# A nanobody interface with the protein Q75QN6

The starting design was a 121-residue nanobody that sat across a loop, a strand and a helix of its target, the protein with UniProt accession Q75QN6.

Target sequence: KPSMIQENLFIGGGLAARSIYTLQHLGITHVLCLCANEIGQSDTQYPDLFEYQNFSITDDEDSNIESIFQEALDFIKHGEETGGKILVHCFEGRSRSATVVLAYLMLQKKLTLLEAWSKLRKVHRRAQPNDGFARILINLDKKCHG

Starting nanobody: EVQLLESGGGLVQPGGSLRLSCAASGFTFSSYWMHWVRQAPGKGPEWVSTINVNGGSTYYADSVKGRFTISRDNSKNTLYLQMNSLRAEDTAVYYCAKWGYSKRTNGQDYRGQGTLVTVSS

Backbone model:
């Protein structure tokens, strides 16, 4: 159910994040959750099994998701450096998680927005950042590439 | 006020053993995965090992698998690294680390001052 973006990086929604046996079978060790207030606290996270980084970002056009990009990227790098695999998820696996993954591909892997979008859509057809997040990514692309 | 204090380093001959300790305070130790990271002179940090909250899962860099064992005692707020069959390339400052997110810390790992391990004949 989670989509593999690259060897150590996966994207999904809340259902993927609850599919514990699947995540363990894939070798997931780290979970970046963008929807902590939406998924309930103790019943939906398993700190014995995964190391978590939690954010409570709403899927609204005026949400400042850019404010967490660096911390999210740092967590993804942390998971990779410890030899782990990372799931990035939000509630539906459509907007917030897609936005953070695109930012990661642009900032860390140095892709243009178009390249990052093509790469993500190839494996995760649900990806659809909301219009506000799309504008943030467009502006980021201009900052990174002119 | 997260505090991590590493100890147990020293000079050891190749093939020898050392046990490192990390005393933790200022946070709920049993709620966090813990990590060992090392930094050789003139090099960047290198991840060594990771242990989950209760010690049920442990992970190792390929360079140390079979020689190093990470463990923890949550009743003593202490993380350990047993290092056996030491080699010259294990020479480094060893840090225990915890991952923590805060806007004030920019998501940086917390780590202590480190303890020096020198493997030399």
């Amino acid at each position: 159910k989670p989509s593999m973006i690259q060897e150590n990086l996966f994207i999904g929604g809340g259902l993927a994040a609850r599919s514990i046996y699947t995540l363990q079978h894939l070798g997931i060790t780290h979970v970046l959750c963008l929807c902590a207030n939406e998924i309930g606290q103790s019943d939906t996270q398993y700190p014995d099994l995964f190391e978590y980084q939690n954010f409570s970002i709403t899927d609204d056009e005026d949400s400042n998701i850019e404010s967490i990009f660096q911390e999210a990227l740092d967590f993804i790098k942390h998971g990779e450096e410890t030899g782990g695999k990372i799931l990035v998820h939000c509630f539906e696996g459509r907007s917030r998680s897609a936005t953070v993954v695109l930012a990661y591909l642009m900032l860390q892997k140095k892709l243009t927005l178009l390249e990052a979008w093509s790469k993500l859509r190839k494996v995760h057809r649900r990806a659809q950042p909301n219009d506000g997040f799309a504008r943030i990514l467009i502006n980021l692309d201009k900052k990174c590439h002119g | 006020e997260v505090q991590l204090l590493e100890s147990g380093g020293g000079l050891v001959q190749p093939g020898g053993s050392l046990r490192l300790s990390c005393a933790a305070s200022g946070f709920t130790f049993s709620s966090y995965w813990m990590h060992w990271v090392r930094q050789a002179p003139g090099k960047g940090p290198e991840w060594v090992s990771t242990i989950n909250v209760n010690g049920g899962s442990t992970y190792y860099a390929d360079s140390v698998k079979g020689r190093f064992t990470i463990s923890r005692d949550n009743s003593k707020n202490t993380l350990y690294l047993q290092m056996n069959s030491l080699r010259a390339e294990d020479t480094a400052v060893y840090y225990c680390a915890k991952w923590g997110y805060s806007k004030r810390t920019n998501g940086q790992d917390y780590r202590g001052q480190g303890t020096l391990v020198t493997v030399s004949s």

Residues are numbered sequentially along each chain, not by an antibody scheme. All structures and outcomes were computed, and none was confirmed by experiment.

In the binder's CDR2, Asn52 hydrogen-bonded to the backbone of target Asp48, while Val53 lay against Pro47 and Asp48 in the same target loop. In CDR1, Trp33 bonded to the backbone of target Pro47 and covered Phe50 and Glu51, and binder His35 linked target Glu51 and His78. Along the target helix, framework Trp47 met Glu81 and Thr82, and CDR3 Tyr101 met Glu71. Trp99, also in CDR3, rested on target Asp74, Phe75 and His78 and hydrogen-bonded to Gln53.

## The CDR3 flank

The first mutant, Gln108Lys in CDR3, scored about level with the starting design, which remained the running best. Neither side chain made a lasting contact, so the added charge probably had no partner. New contacts elsewhere, from binder Tyr32 to target Asp43 and binder Trp99 to target Glu51, brought no net benefit.

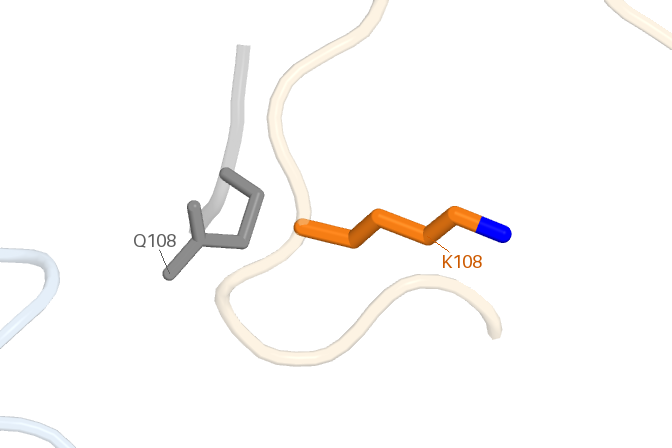
Gln108Lys, with the old side chain in gray overlaid on the new in orange; target residues, blue in other close-ups, are too distant to appear. Throughout, dashed lines are the polar contacts of just the one model drawn; some don't hold up in repeat predictions, and the text doesn't count them.

## CDR2 and CDR1 against the target loop and helix

Asn52Ala in CDR2 was predicted to weaken binding greatly. Asparagine had bonded to the backbone of target Asp48, and with alanine the nanobody could not be placed reliably. A methyl side chain cannot form hydrogen bonds, which may explain the loss.

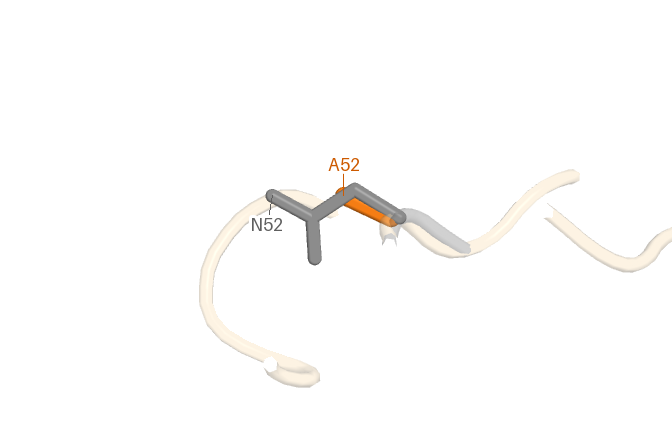
Asn52Ala, with the old binder overlaid on the new pose and no target residue near enough to draw.

Asn52Ser scored far above the starting design and became the running best. Serine kept the bond to the backbone of target Asp48, added one to its side chain and nestled against it. The nanobody shifted, and the backbones of binder Val53, Asn54 and Gly56 also bonded to Asp48. The shorter polar residue probably let CDR2 close around the carboxylate, a good acceptor for hydroxyl and backbone NH groups.

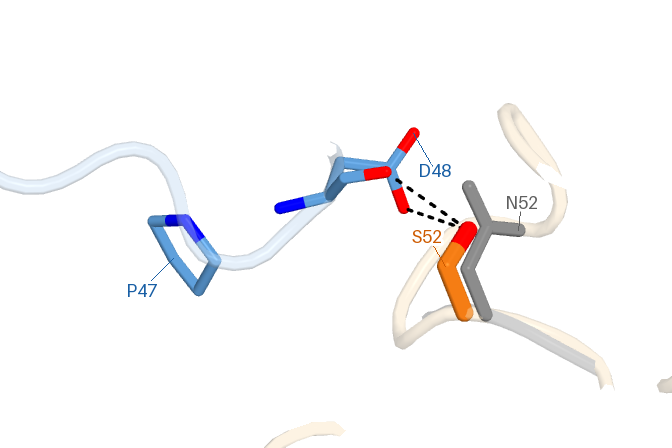
Asn52Ser beside target Pro47 and Asp48.

Made on this new background, Val53Leu in CDR2 scored far below the running best. Valine had touched target Pro47 and Asp48 while bonding to Asp48 through its backbone, but the mutant had no dependable binding geometry. Leucine is also hydrophobic, so its longer reach and different branching were the likelier problem.

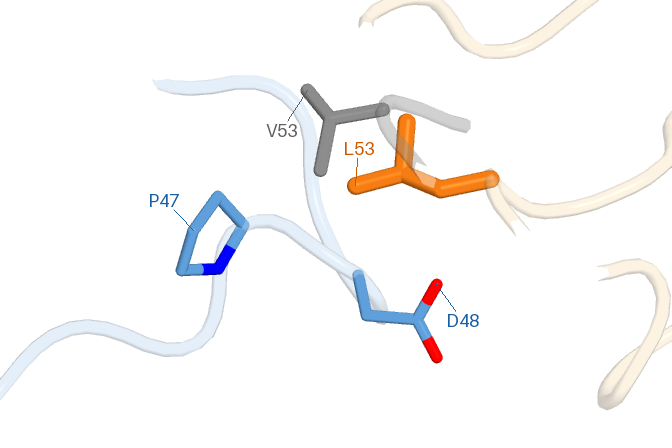
Val53Leu beside target Pro47 and Asp48.

In CDR1, His35Phe was predicted to weaken binding sharply. Histidine lay against target His78 in the running best, whereas phenylalanine left the arrangement of the complex uncertain. A wholly nonpolar ring may have been a poor match for the polar target residues nearby.

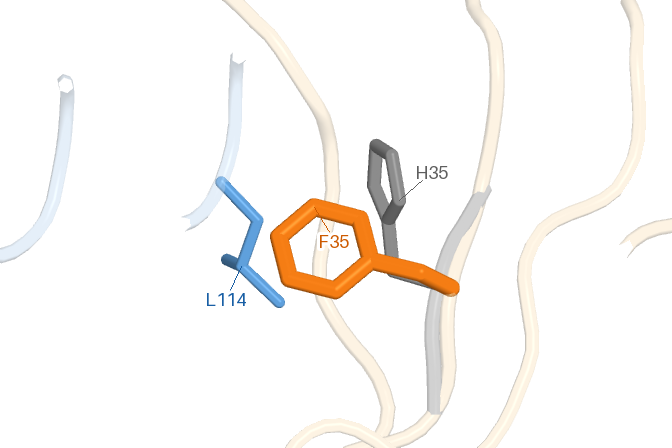
His35Phe, with the old binder overlaid on the new pose and target Leu114 drawn.

The CDR2 replacement Gly56Lys scored far below the running best. The glycine backbone had bonded to target Asp48, and no convincing complex emerged with lysine. Glycine can adopt backbone angles unfavorable to other residues, so lysine may have distorted or crowded the turn.

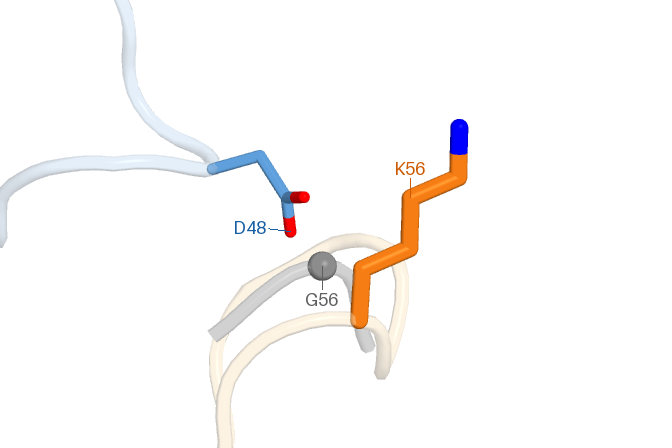
Gly56Lys beside target Asp48.

His35Tyr in CDR1 was predicted to strengthen binding greatly and joined Ser52 in the running best. Tyrosine retained the contact with target His78 and reached Thr82, one helical turn further on. Since the similarly sized phenylalanine had fared so poorly, the hydroxyl probably mattered, allowing a large ring to fit among polar neighbors.

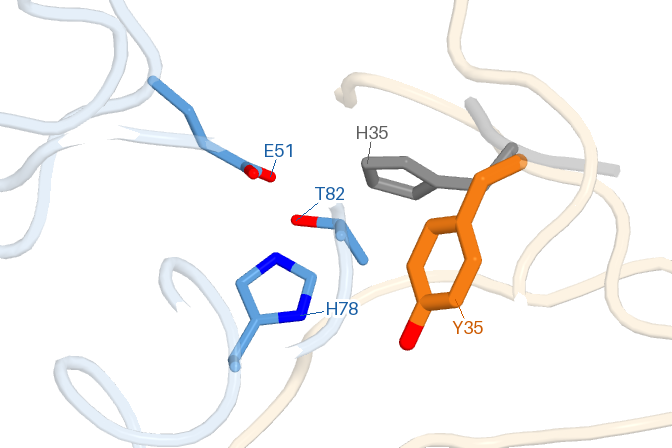
His35Tyr among target Glu51, His78 and Thr82.

## CDR3 and the edge of CDR2

A double mutant in CDR3, Tyr101His with Gln108Ile, left predicted binding essentially unchanged and was not carried forward. His101 kept tyrosine's contact with target Glu71 and added Gln53, while Ile108 reached target His78, which glutamine had not held. Binder Tyr35 gained a hydrogen bond to target His30 and contact with Glu51, and binder Trp99 settled against target Gln53. These added contacts did not explain the flat result.

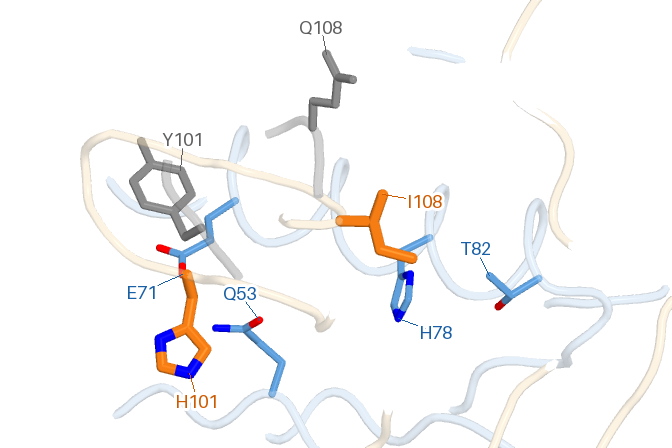
Tyr101His and Gln108Ile with target Gln53, Glu71, His78 and Thr82.

Ser57Met in CDR2 scored far below the running best. Serine had hydrogen-bonded to the backbone of target Asp48, but the mutant's position on the target was unresolved. A long, nonpolar side chain could have both removed that bond and crowded the loop.

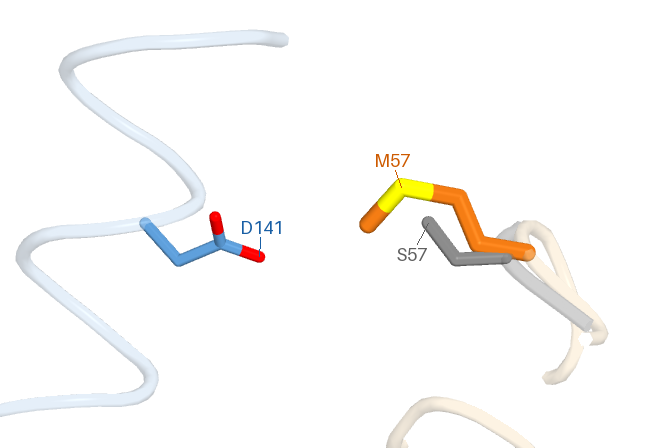
Ser57Met, with the old binder overlaid on the new pose and target Asp141 drawn.

Together, Tyr101Ser and Gln108Met in CDR3 scored above the running best, and both were kept. Ser101 only grazed target Gln53 and Glu71, giving up tyrosine's firmer contact with Glu71. Met108 lay against target His78, where glutamine had made no stable contact, and its flexible, sulfur-containing chain plausibly suited the ring. Binder Tyr35 again gained contacts with target His30 and Glu51, as it had without benefit in the earlier double mutant. Neither replacement was tested alone, so the credit belonged to the pair.

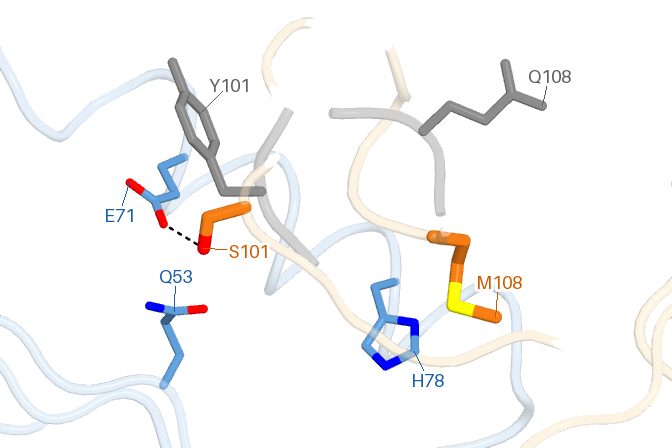
Tyr101Ser and Gln108Met with target Gln53, Glu71 and His78.

## The serines of CDR2 and CDR3

Ser52Ala in CDR2 was predicted to weaken binding severely relative to the updated running best. Serine had bonded to both the backbone and the side chain of target Asp48, and without its hydroxyl no trustworthy complex was found. The order at this position, serine above asparagine above alanine, suggested a need for small size and hydrogen bonding together.

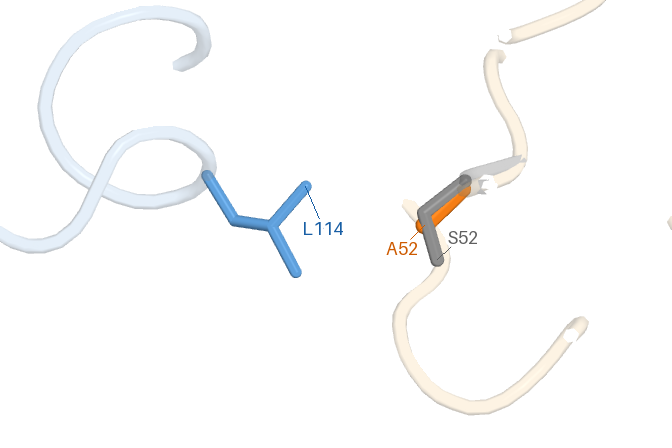
Ser52Ala, with the old binder overlaid on the new pose and target Leu114 drawn.

With Ser101Arg in CDR3, the design scored far below the running best. Serine had only brushed target Gln53 and Glu71, and although arginine might have paired with the glutamate, the nanobody lost its well-defined placement. The contacts did not explain this, nor did size alone, since tyrosine and histidine had been accommodated in earlier backgrounds.

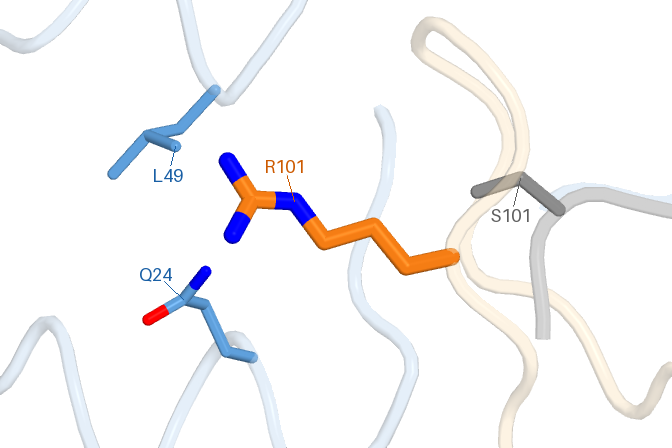
Ser101Arg, with the old binder overlaid on the new pose and target Gln24 and Leu49 drawn.

## The CDR1 tryptophan

Trp33Asn was predicted to weaken binding greatly. Tryptophan had bonded to the backbone of target Pro47 while spanning Leu49, Phe50 and Glu51, and the mutant had no reliable orientation. Asparagine can donate a hydrogen bond, but it probably lacked the reach and broad surface of the indole ring.

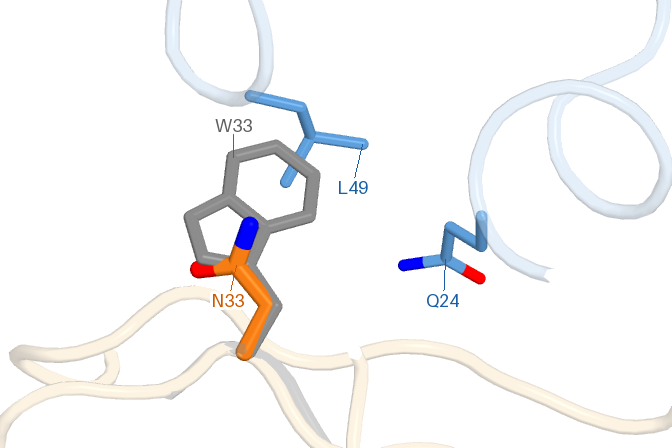
Trp33Asn, with the old binder overlaid on the new pose and target Gln24 and Leu49 drawn.

At the same position, Trp33Met scored far below the running best. No credible interface replaced tryptophan's contacts with the target stretch from Pro47 to Glu51. Methionine is hydrophobic but has neither a flat ring nor a side-chain donor, so the two mutants together suggested that this site favored the indole's combination of shape and hydrogen bonding.

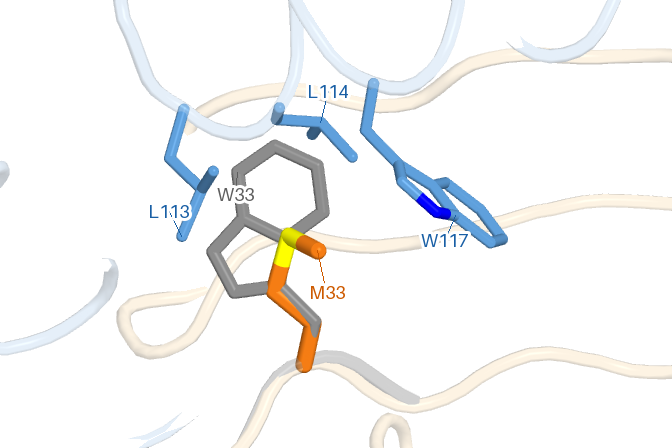
Trp33Met, with the old binder overlaid on the new pose and target Leu113, Leu114 and Trp117 drawn.

## The whole interface

The best design of the series carried His35Tyr, Asn52Ser, Tyr101Ser and Gln108Met. It scored far above the starting design, and its interface was predicted with confidence.

Final nanobody: EVQLLESGGGLVQPGGSLRLSCAASGFTFSSYWMYWVRQAPGKGPEWVSTISVNGGSTYYADSVKGRFTISRDNSKNTLYLQMNSLRAEDTAVYYCAKWGSSKRTNGMDYRGQGTLVTVSS

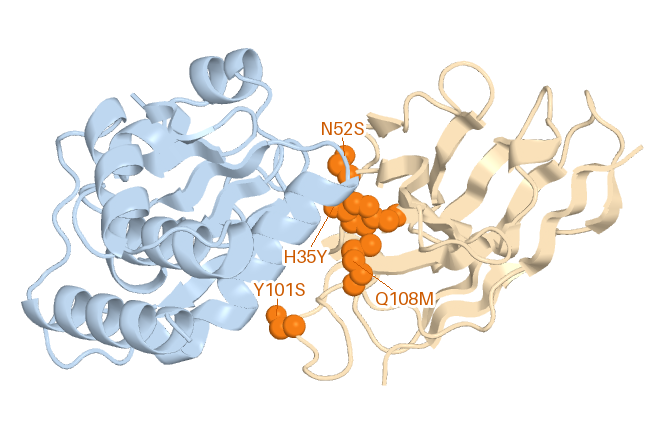
The final complex, with the target in pale blue, the binder in pale orange and the side chains that differ from the start as orange spheres.

The predictions favored a compact CDR2 wrapped around target Asp48. This meant a small hydroxyl side chain at binder position 52, with valine at 53, glycine at 56 and serine at 57, and backbone groups supplying much of the hydrogen bonding.

Across the rest of the site they favored aromatic residues with polar groups. Binder Trp33 covered the junction of target loop and strand, and Tyr35 hydrogen-bonded to target His30, Glu51 and His78 in the final model. Binder Trp47 and Trp99 lay along the target helix, although neither was varied. In CDR3, Ser101 and Met108 were favored as a pair, with the methionine against target His78.

The changes to avoid, according to the predictions, were longer side chains at binder positions 53, 56 and 57, alanine at 52, a ring without a polar group at 35, arginine at 101, and loss of the tryptophan at 33.